Q: The target is a pyruvate kinase C-terminal domain-containing protein from aphids (Aphidinae), with this sequence: MLCFQSKPKIDPAHAVSIGCVEVSFKCHAAAIIVITTSGLLAQLIARYRPRRPVLAIVRHGKSARKLSVWRNVIALQYIDPIENIWSKEIENRTRFAMDFGKRKGILHQGNLVLHMSCSKQNAGLTP

The starting design is a 91-residue minibinder: MKKRKIPIKILIEVLQEVFKKVKLETPKQREYFKYMLKQLKELEKQGTEDGDEKIEEYIEKMIKSSKDGGENDLIDYLAYIAALVKLIIRV

Modelled complex:
């Protein structure tokens, strides 16, 4: 990707990622949980340098390995059985991330956590 | 696990920072952004604790107005801004 590029409109993925990091600063979030398929949303959030860990929940080991190069990203592979109802799948992965965060001392009762996910329709197309 | 909405004051500050870094390229985008900030600041002055529902309703009205005016490129940005209203979970 070129460093210089003429764009026809503002890139929504970058705007959401910047907004996520800014909310984390203003709300003093203890972590940012990212439910992602490809890992691209987690990479964009990491690029904007949040001060707290990004907990990226993926199902594929390849995606987790690619994310591990980012210092502020903890990539977690979620291997439990796939839930057919997407809202339940997201809830299950979110509980997994929060349990991990509590176990590692990242999260404590009463902390605020930002939650980022996409719809199932955009799961493979969202950066 | 209980989802919480972003306080209106923080949403205003965040939106201002976002659009400093992601420049609005058309006069219409800048006009809608200014109008949205004005409405959010009015909601903040009213001290509404349930302002997130009013913000969502208001953003939906703006998206509808943008479609009627043929400004479909702004709709995606307004939808992504509205998504920030629902980002917080308390542990």
């Amino acid at each position: 990707m070129l460093c210089f590029q003429s764009k026809p409109k503002i890139d929504p993925a970058h705007a959401v990622s910047i907004g996520c990091v800014e909310v984390s600063f203003k709300c003093h979030a203890a972590a940012i949980i990212v439910i992602t398929t490809s890992g691209l949303l987690a990479q964009l959030i990491a690029r904007y340098r949040p001060r707290r860990p990004v907990l990226a929940i993926v199902r594929h080991g390849k995606s987790a390995r690619k994310l591990s190069v980012w210092r502020n990203v903890i990539a977690l592979q979620y291997i439990d059985p796939i839930e057919n109802i997407w809202s339940k799948e997201i809830e299950n992965r979110t509980r997994f991330a929060m349990d991990f965060g509590k176990r590692k001392g990242i999260l404590h009762q009463g902390n605020l956590v930002l939650h980022m996910s996409c719809s199932k329709q955009n799961a493979g197309l969202t950066p | 696990m209980k989802k919480r909405k972003i306080p209106i004051k923080i949403l205003i500050e965040v939106l201002q920072e976002v659009f400093k870094k992601v420049k609005l390229e058309t006069p219409k985008q800048r006009e809608y952004f200014k109008y949205m900030l004005k409405q959010l600041k009015e909601l903040e002055k009213q001290g509404t604790e349930d302002g997130d529902e009013k913000i969502e309703e208001y953003i939906e009205k703006m998206i509808k107005s943008s479609k009627d005016g043929g400004e479909n490129d702004l709709i995606d940005y307004l939808a992504y801004i509205a998504a920030l209203v629902k980002l917080i979970i308390r542990v």

How does it sit on the target?

A: All structures and outcomes here are computed predictions, not laboratory measurements. The binder's first helix lays V14, V18 and V22 along the target's A15 to V23 stretch, with Y80 and L84 of its fourth helix alongside. Binder residues 87 to 91 run beside a target strand, making backbone hydrogen bonds to H115, V113 and N111. This is our first baseline, and every edit is to the binder.

Q: V22, in the first helix, touches target I10 and A15. What is your best estimate of whether V22->L strengthens, weakens or preserves binding?

A: Preserves it, by this estimate. Leucine keeps target A15 but gives up I10, so its extra size seems to buy nothing. The baseline stays.

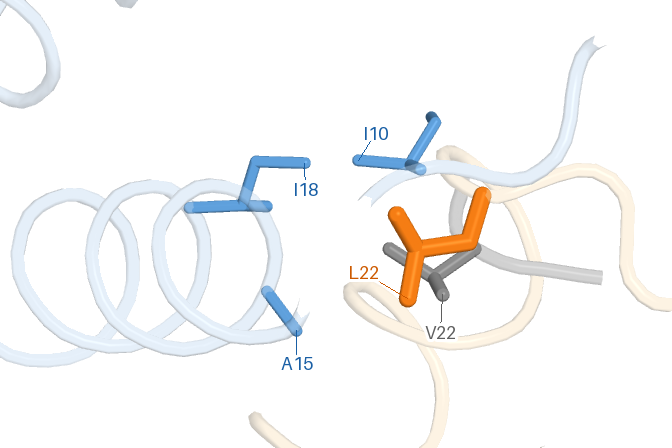
V22->L beside target I10, A15 and I18, with the old side chain gray, the new one orange and target residues blue. Here and below, any dashes link polar atoms that lie close in one sampled model; the discussion ignores those that don't recur across predictions.

Q: K21 touches target I18 and forms a salt bridge with E22, K23 grazes target I10, D76 has no steady partner, and Y80 covers target P12 and V16. Does K21->L/K23->R/D76->S/Y80->M improve or worsen binding?

A: Neither; the prediction looks neutral, and the baseline stays. The salt bridge goes, perhaps offset by R23, S76 and M80 reaching target K7, P12 and A15, respectively.

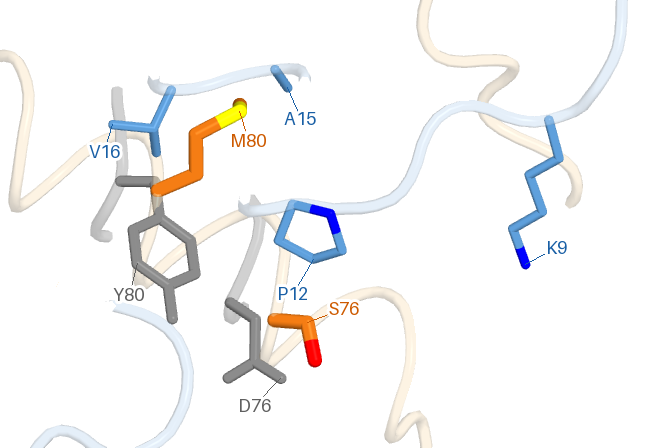
Y80->M/D76->S beside target K9, P12, A15 and V16.

Q: E13 meets target K26, K23 grazes target I10, L84 rests on target G19, and V91 nestles among target M98, L107 and V113. Is the interaction likely to be reinforced by E13->L/K23->Y/L84->F/V91->Y?

A: No, it is predicted to be severely undermined. No reliable pose emerges. Aromatic rings at 84 or 91 may be too bulky, but no single edit can be blamed.

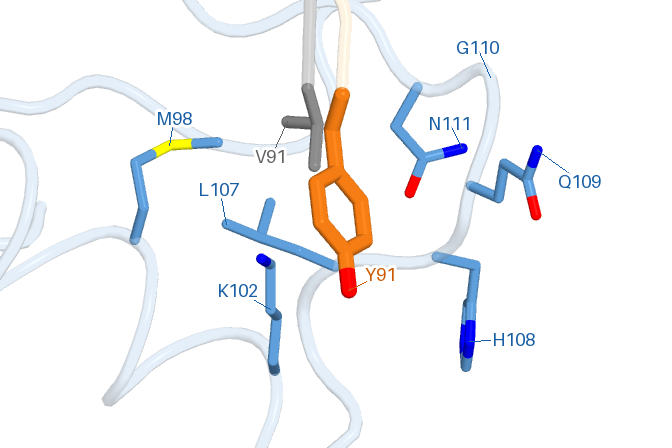
V91->Y beside target M98, K102, L107 and N111.

Q: V22 touches target I10 and A15, Y77 also touches target I10, and I63 and D76 lack steady partners. Does V22->L/I63->K/D76->G/Y77->M disrupt association?

A: No, predicted association is promoted, and this becomes the baseline. L22 meets target A15 and I18, M77 meets target I10 and A15, and L84 gains target C20 and M116. K63 and G76 make no steady contact. The helices may settle better together; V22->L alone is neutral, so the other edits probably matter.

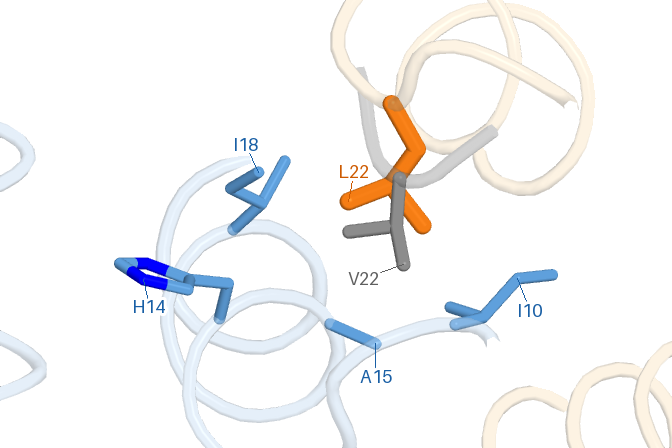
V22->L beside target I10, H14, A15 and I18.

Q: M77 lies against target I10 and A15, and V91 against target M98, L107 and V113. Relative to the baseline, is the M77->L/V91->S variant tighter or looser?

A: Looser, as modelled. L77 keeps its partners and adds target P12. S91 hydrogen-bonds to the backbone of target H108 but abandons valine's hydrophobic contacts, which is the likelier cost.

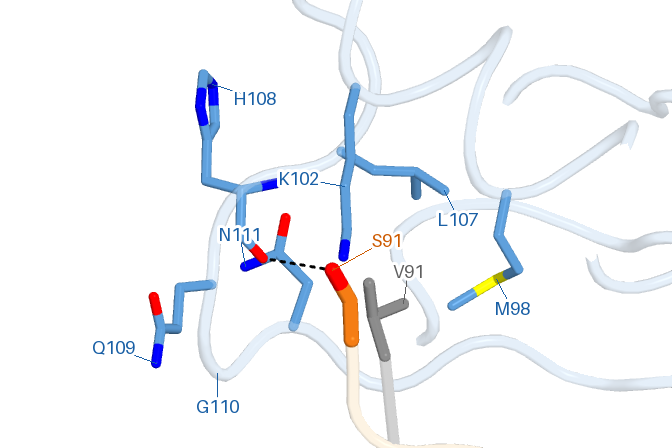
V91->S beside target M98, L107, H108 and N111.

Q: Binder I10 and E13 touch target C27 and K26, L22 touches target A15 and I18, and L24 brushes target I10. How do you estimate I10->A/E13->H/L22->Q/L24->N affects binding?

A: Weakens it greatly, by this estimate. The binder cannot be placed with confidence. Shrinking one hydrophobic side chain and making two others polar plausibly erodes its binding face.

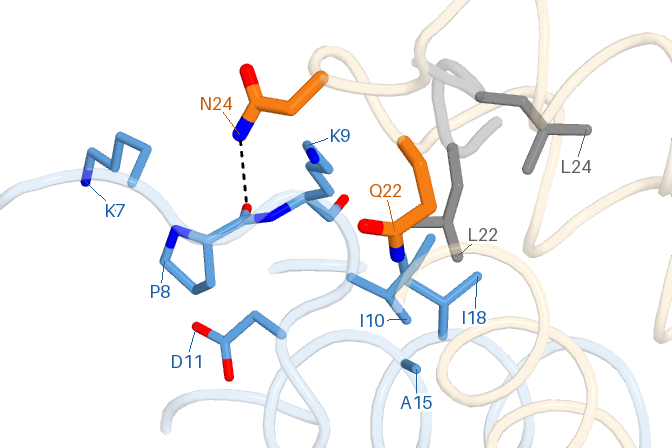
L22->Q/L24->N beside target I10, A15 and I18.

Q: E17 sits against the like-charged target E22, and E25 grazes target P8. L84 touches target G19, C20 and M116, the last shared with L87. Does E17->D/E25->S/L84->Q/L87->W improve or worsen binding?

A: Neither, in the prediction, so the baseline stays. The pose shifts: D17 forms a salt bridge with target K26 while remaining near E22, S25 is free, Q84 meets target V16, and W87 keeps only the backbone bond to target H115. Gains and losses may cancel.

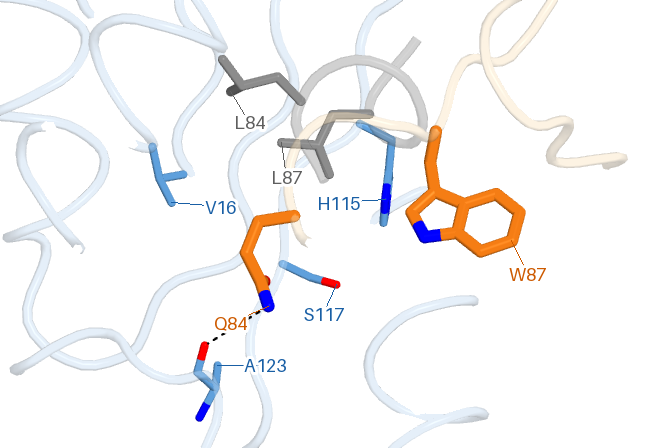
L84->Q/L87->W beside target V16 and H115, with the old binder laid onto the new pose.

Q: E13 touches target K26, V18 and L22 share target I18, and L87 meets target M116. Is E13->I/V18->T/L22->D/L87->V likely to reinforce the interaction?

A: No, the prediction has it badly undermined, with no trustworthy pose. A charged aspartate facing nonpolar target A15 and I18 is one suspect among these edits.

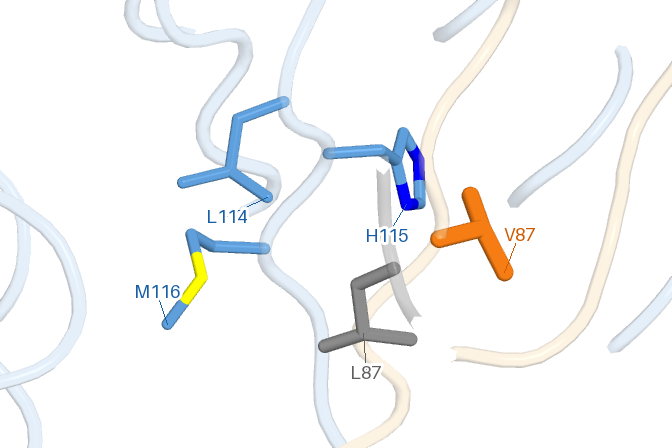
L87->V beside target L114, H115 and M116.

Q: K23, in a binder loop, now has no steady partner. Does K23->E disrupt association?

A: No, computed association is essentially unaffected, and the baseline stays. Glutamate finds no partner either, which probably explains why reversing the charge matters so little.

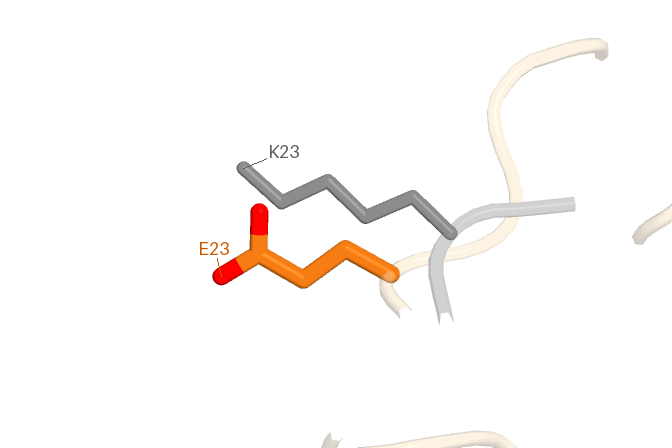
K23->E, with no target residue close enough to draw.

Q: R4 brushes target L112, K21 pairs with target E22, L22 touches target A15 and I18, and R90 lies against target G110 and L112. Is the R4->E/K21->R/L22->P/R90->A variant tighter or looser than the baseline?

A: Far looser, as predicted. Binder positions 4, 21 and 22 hold no steady contact, and A90 moves onto target M98 and L107, normally V91's partners. Proline may distort the first helix, and the strand may slip out of register.

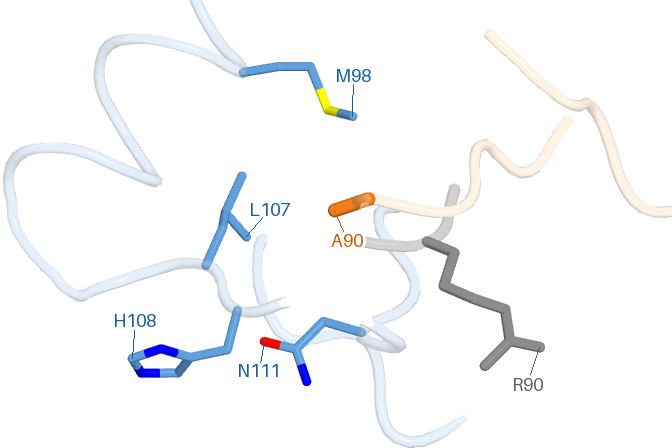
R90->A beside target M98, L107, H108 and N111, with the old binder laid onto the new pose.

Q: L87 ends the fourth helix, touching target M116 and bonding to the backbone of H115. Would you estimate that L87->M strengthens, weakens or preserves binding?

A: Preserves it, by this estimate, leaving the baseline alone. Methionine keeps the backbone bond and leans on target H115 instead of M116, apparently an even trade.

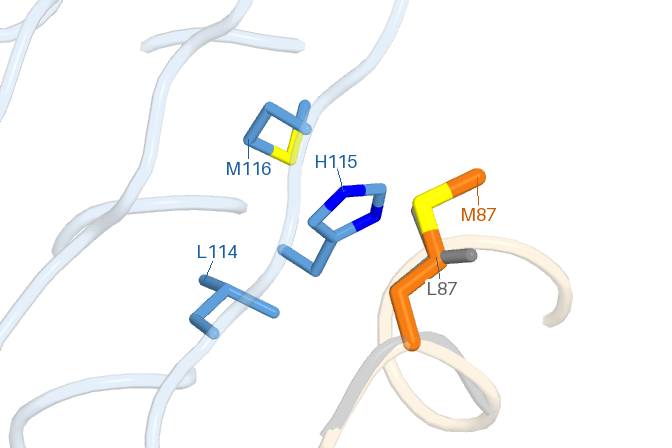
L87->M beside target L114, H115 and M116.

Q: In that helix, M77 touches target I10 and A15, and Y80 covers target V16. Does M77->F/Y80->G improve or worsen binding?

A: Worsens it, in the prediction. F77 only grazes target P12, and G80 has no steady contact. Glycine removes the cover over target V16 and may loosen the helix, though phenylalanine could share the blame.

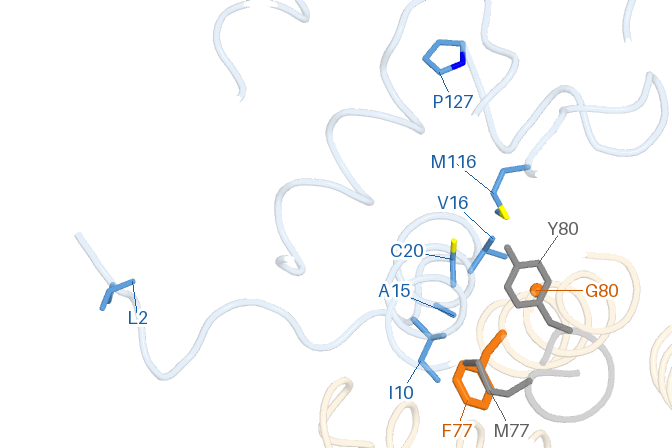
Y80->G/M77->F beside target I10, A15 and V16.

Q: R90 touches target G110 and L112, while V91 sits among target M98, L107 and V113. Is the interaction likely to be reinforced by R90->E/V91->R?

A: No, it is expected to be undermined. The pose shifts, with E90 meeting target M98 and forming a salt bridge with K102, while R91 merely skims target K102 and Q109. The new charge pair apparently cannot replace valine's hydrophobic fit.

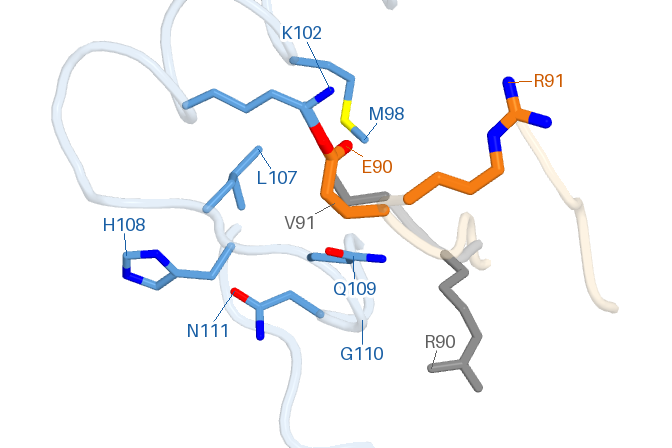
R90->E/V91->R beside target M98, K102, Q109 and N111.

Q: Does V91->T alone, at that same patch of target M98, L107 and V113, disrupt association?

A: Yes, modelled association is disrupted. Threonine hydrogen-bonds to the backbone of target H108 and N111 but loses L107 and V113. Since it is about valine's size, the site seems to prefer a methyl group to a hydroxyl.

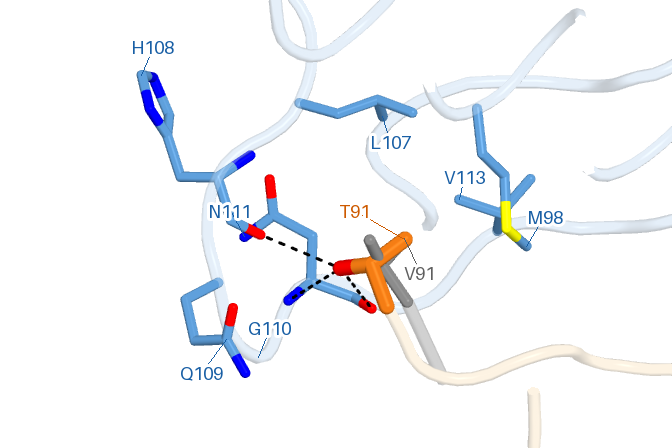
V91->T beside target M98, L107, H108, N111 and V113.

Q: M77 rests on target I10 and A15. Is the variant with only M77->L tighter or looser than the baseline?

A: Tighter, as computed, and it becomes the baseline. Leucine only brushes those residues, while binder L24 gains target I10. The contacts explain little, though leucine may help its neighbours settle. This also points to serine as the liability in M77->L/V91->S.

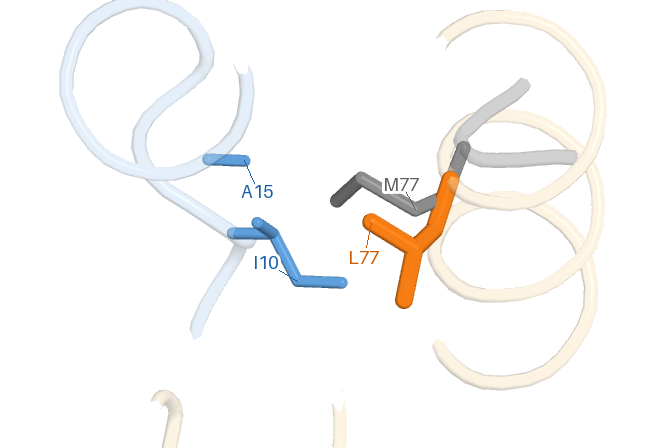
M77->L beside target I10 and A15.

Q: Q29, in the binder's second helix, has no steady target contact. What is your estimate for binding with Q29->L?

A: It weakens greatly, by this estimate. Leucine just grazes target I10, and V91 gains target M98. These contacts do not explain the drop.

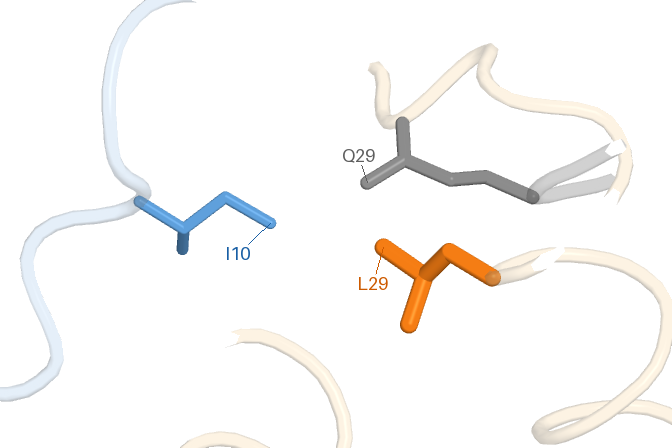
Q29->L beside target I10, with the old binder laid onto the new pose.

Q: L87 still touches target M116 and bonds to H115. Can you tell me whether L87->F improves or worsens binding?

A: Worsens it, as modelled. Phenylalanine keeps the backbone bond and leans on target H115, but I88 and I89 lose their packing with target L114 and V113. The ring may nudge the strand aside, although bulk alone is no explanation, since the variant containing W87 is neutral.

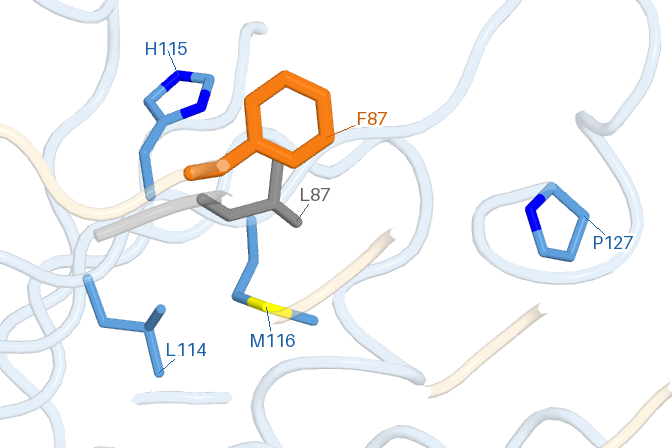
L87->F beside target L114, H115, M116 and P127.

Q: E17 remains against the like-charged target E22, and L87 against target M116. Is E17->H/L87->S likely to reinforce the interaction?

A: Yes, it is predicted to be reinforced, and this becomes the baseline. H17 still touches target E22, although K21 loses its salt bridge there. S87 keeps just the backbone bond to target H115. Relief of charge repulsion may help, as may an easier strand fit, but neither edit is seen alone.

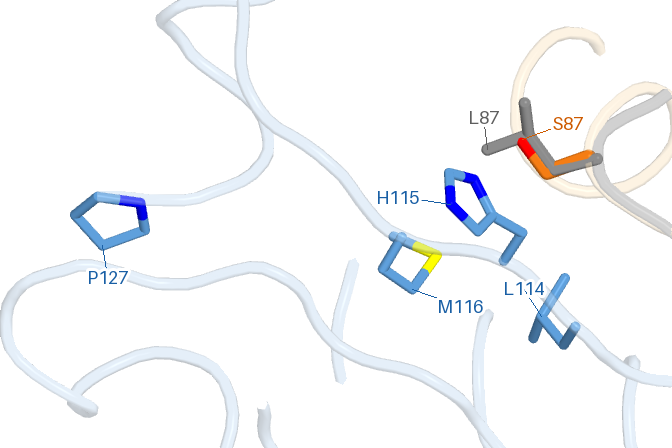
L87->S beside target L114, H115, M116 and P127.

Q: V18 touches target A15 and I18, and I88, in the terminal strand, reaches target V23, C27, L112 and L114. Does V18->I/I88->A disrupt association?

A: Yes, predicted association is disrupted. The new isoleucine adds target G19, but A88 retains only target L112. Alanine is probably too short to bridge the target's helix and strand.

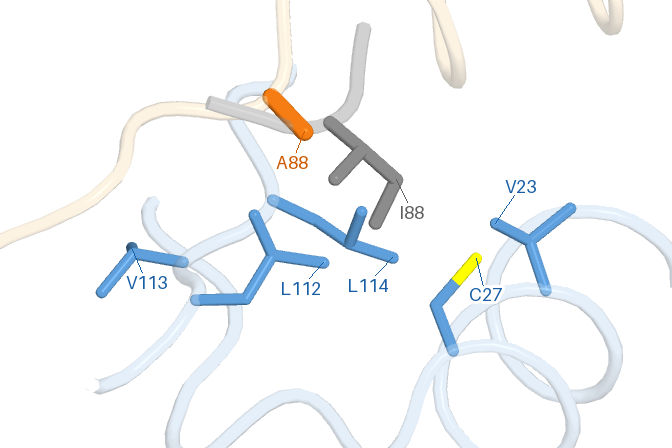
I88->A beside target V23, C27, L112 and L114.

Q: Which design comes out best overall?

A: The one carrying E17->H/V22->L/I63->K/D76->G/Y77->L/L87->S. It is predicted to bind far better than the start, with a confidently modelled interface. Its sequence is: MKKRKIPIKILIEVLQHVFKKLKLETPKQREYFKYMLKQLKELEKQGTEDGDEKIEEYIEKMKKSSKDGGENDLIGLLAYIAALVKSIIRV

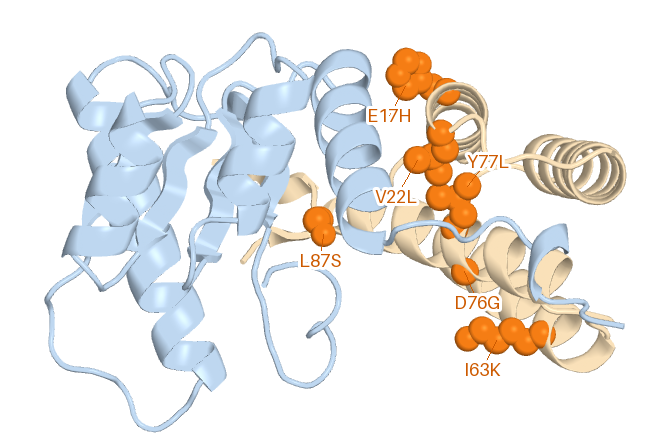
The whole final complex, with the target pale blue, the binder pale orange and side chains that differ from the start as orange spheres.

Q: What does this target want from a binder?

A: The predictions favor a binder strand that pairs with the backbone of target N111, V113 and H115 and carries hydrophobic anchors. I88 bridges the target's helix and strand, I89 lies on target V113, and V91 reaches target L107. Valine at 91 has the clearest support, since even threonine falls short. Position 87 seems to contribute mainly its backbone, so serine serves there.

Along the target's helix and nearby I10, they favor aliphatic side chains at binder positions 10, 14, 18, 22 and 24, a substantial side chain at 80, and leucine over methionine at 77. L84 adds packing, though a variant with glutamine there holds level. The best design also puts histidine instead of an acid opposite target E22.

They disfavor polar residues at 91, phenylalanine at 87 and, for unclear reasons, leucine at 29. Less certainly, because these edits come with others, they warn against polar residues or proline at 22, glycine at 80, alanine at 88 and an aromatic ring at 91.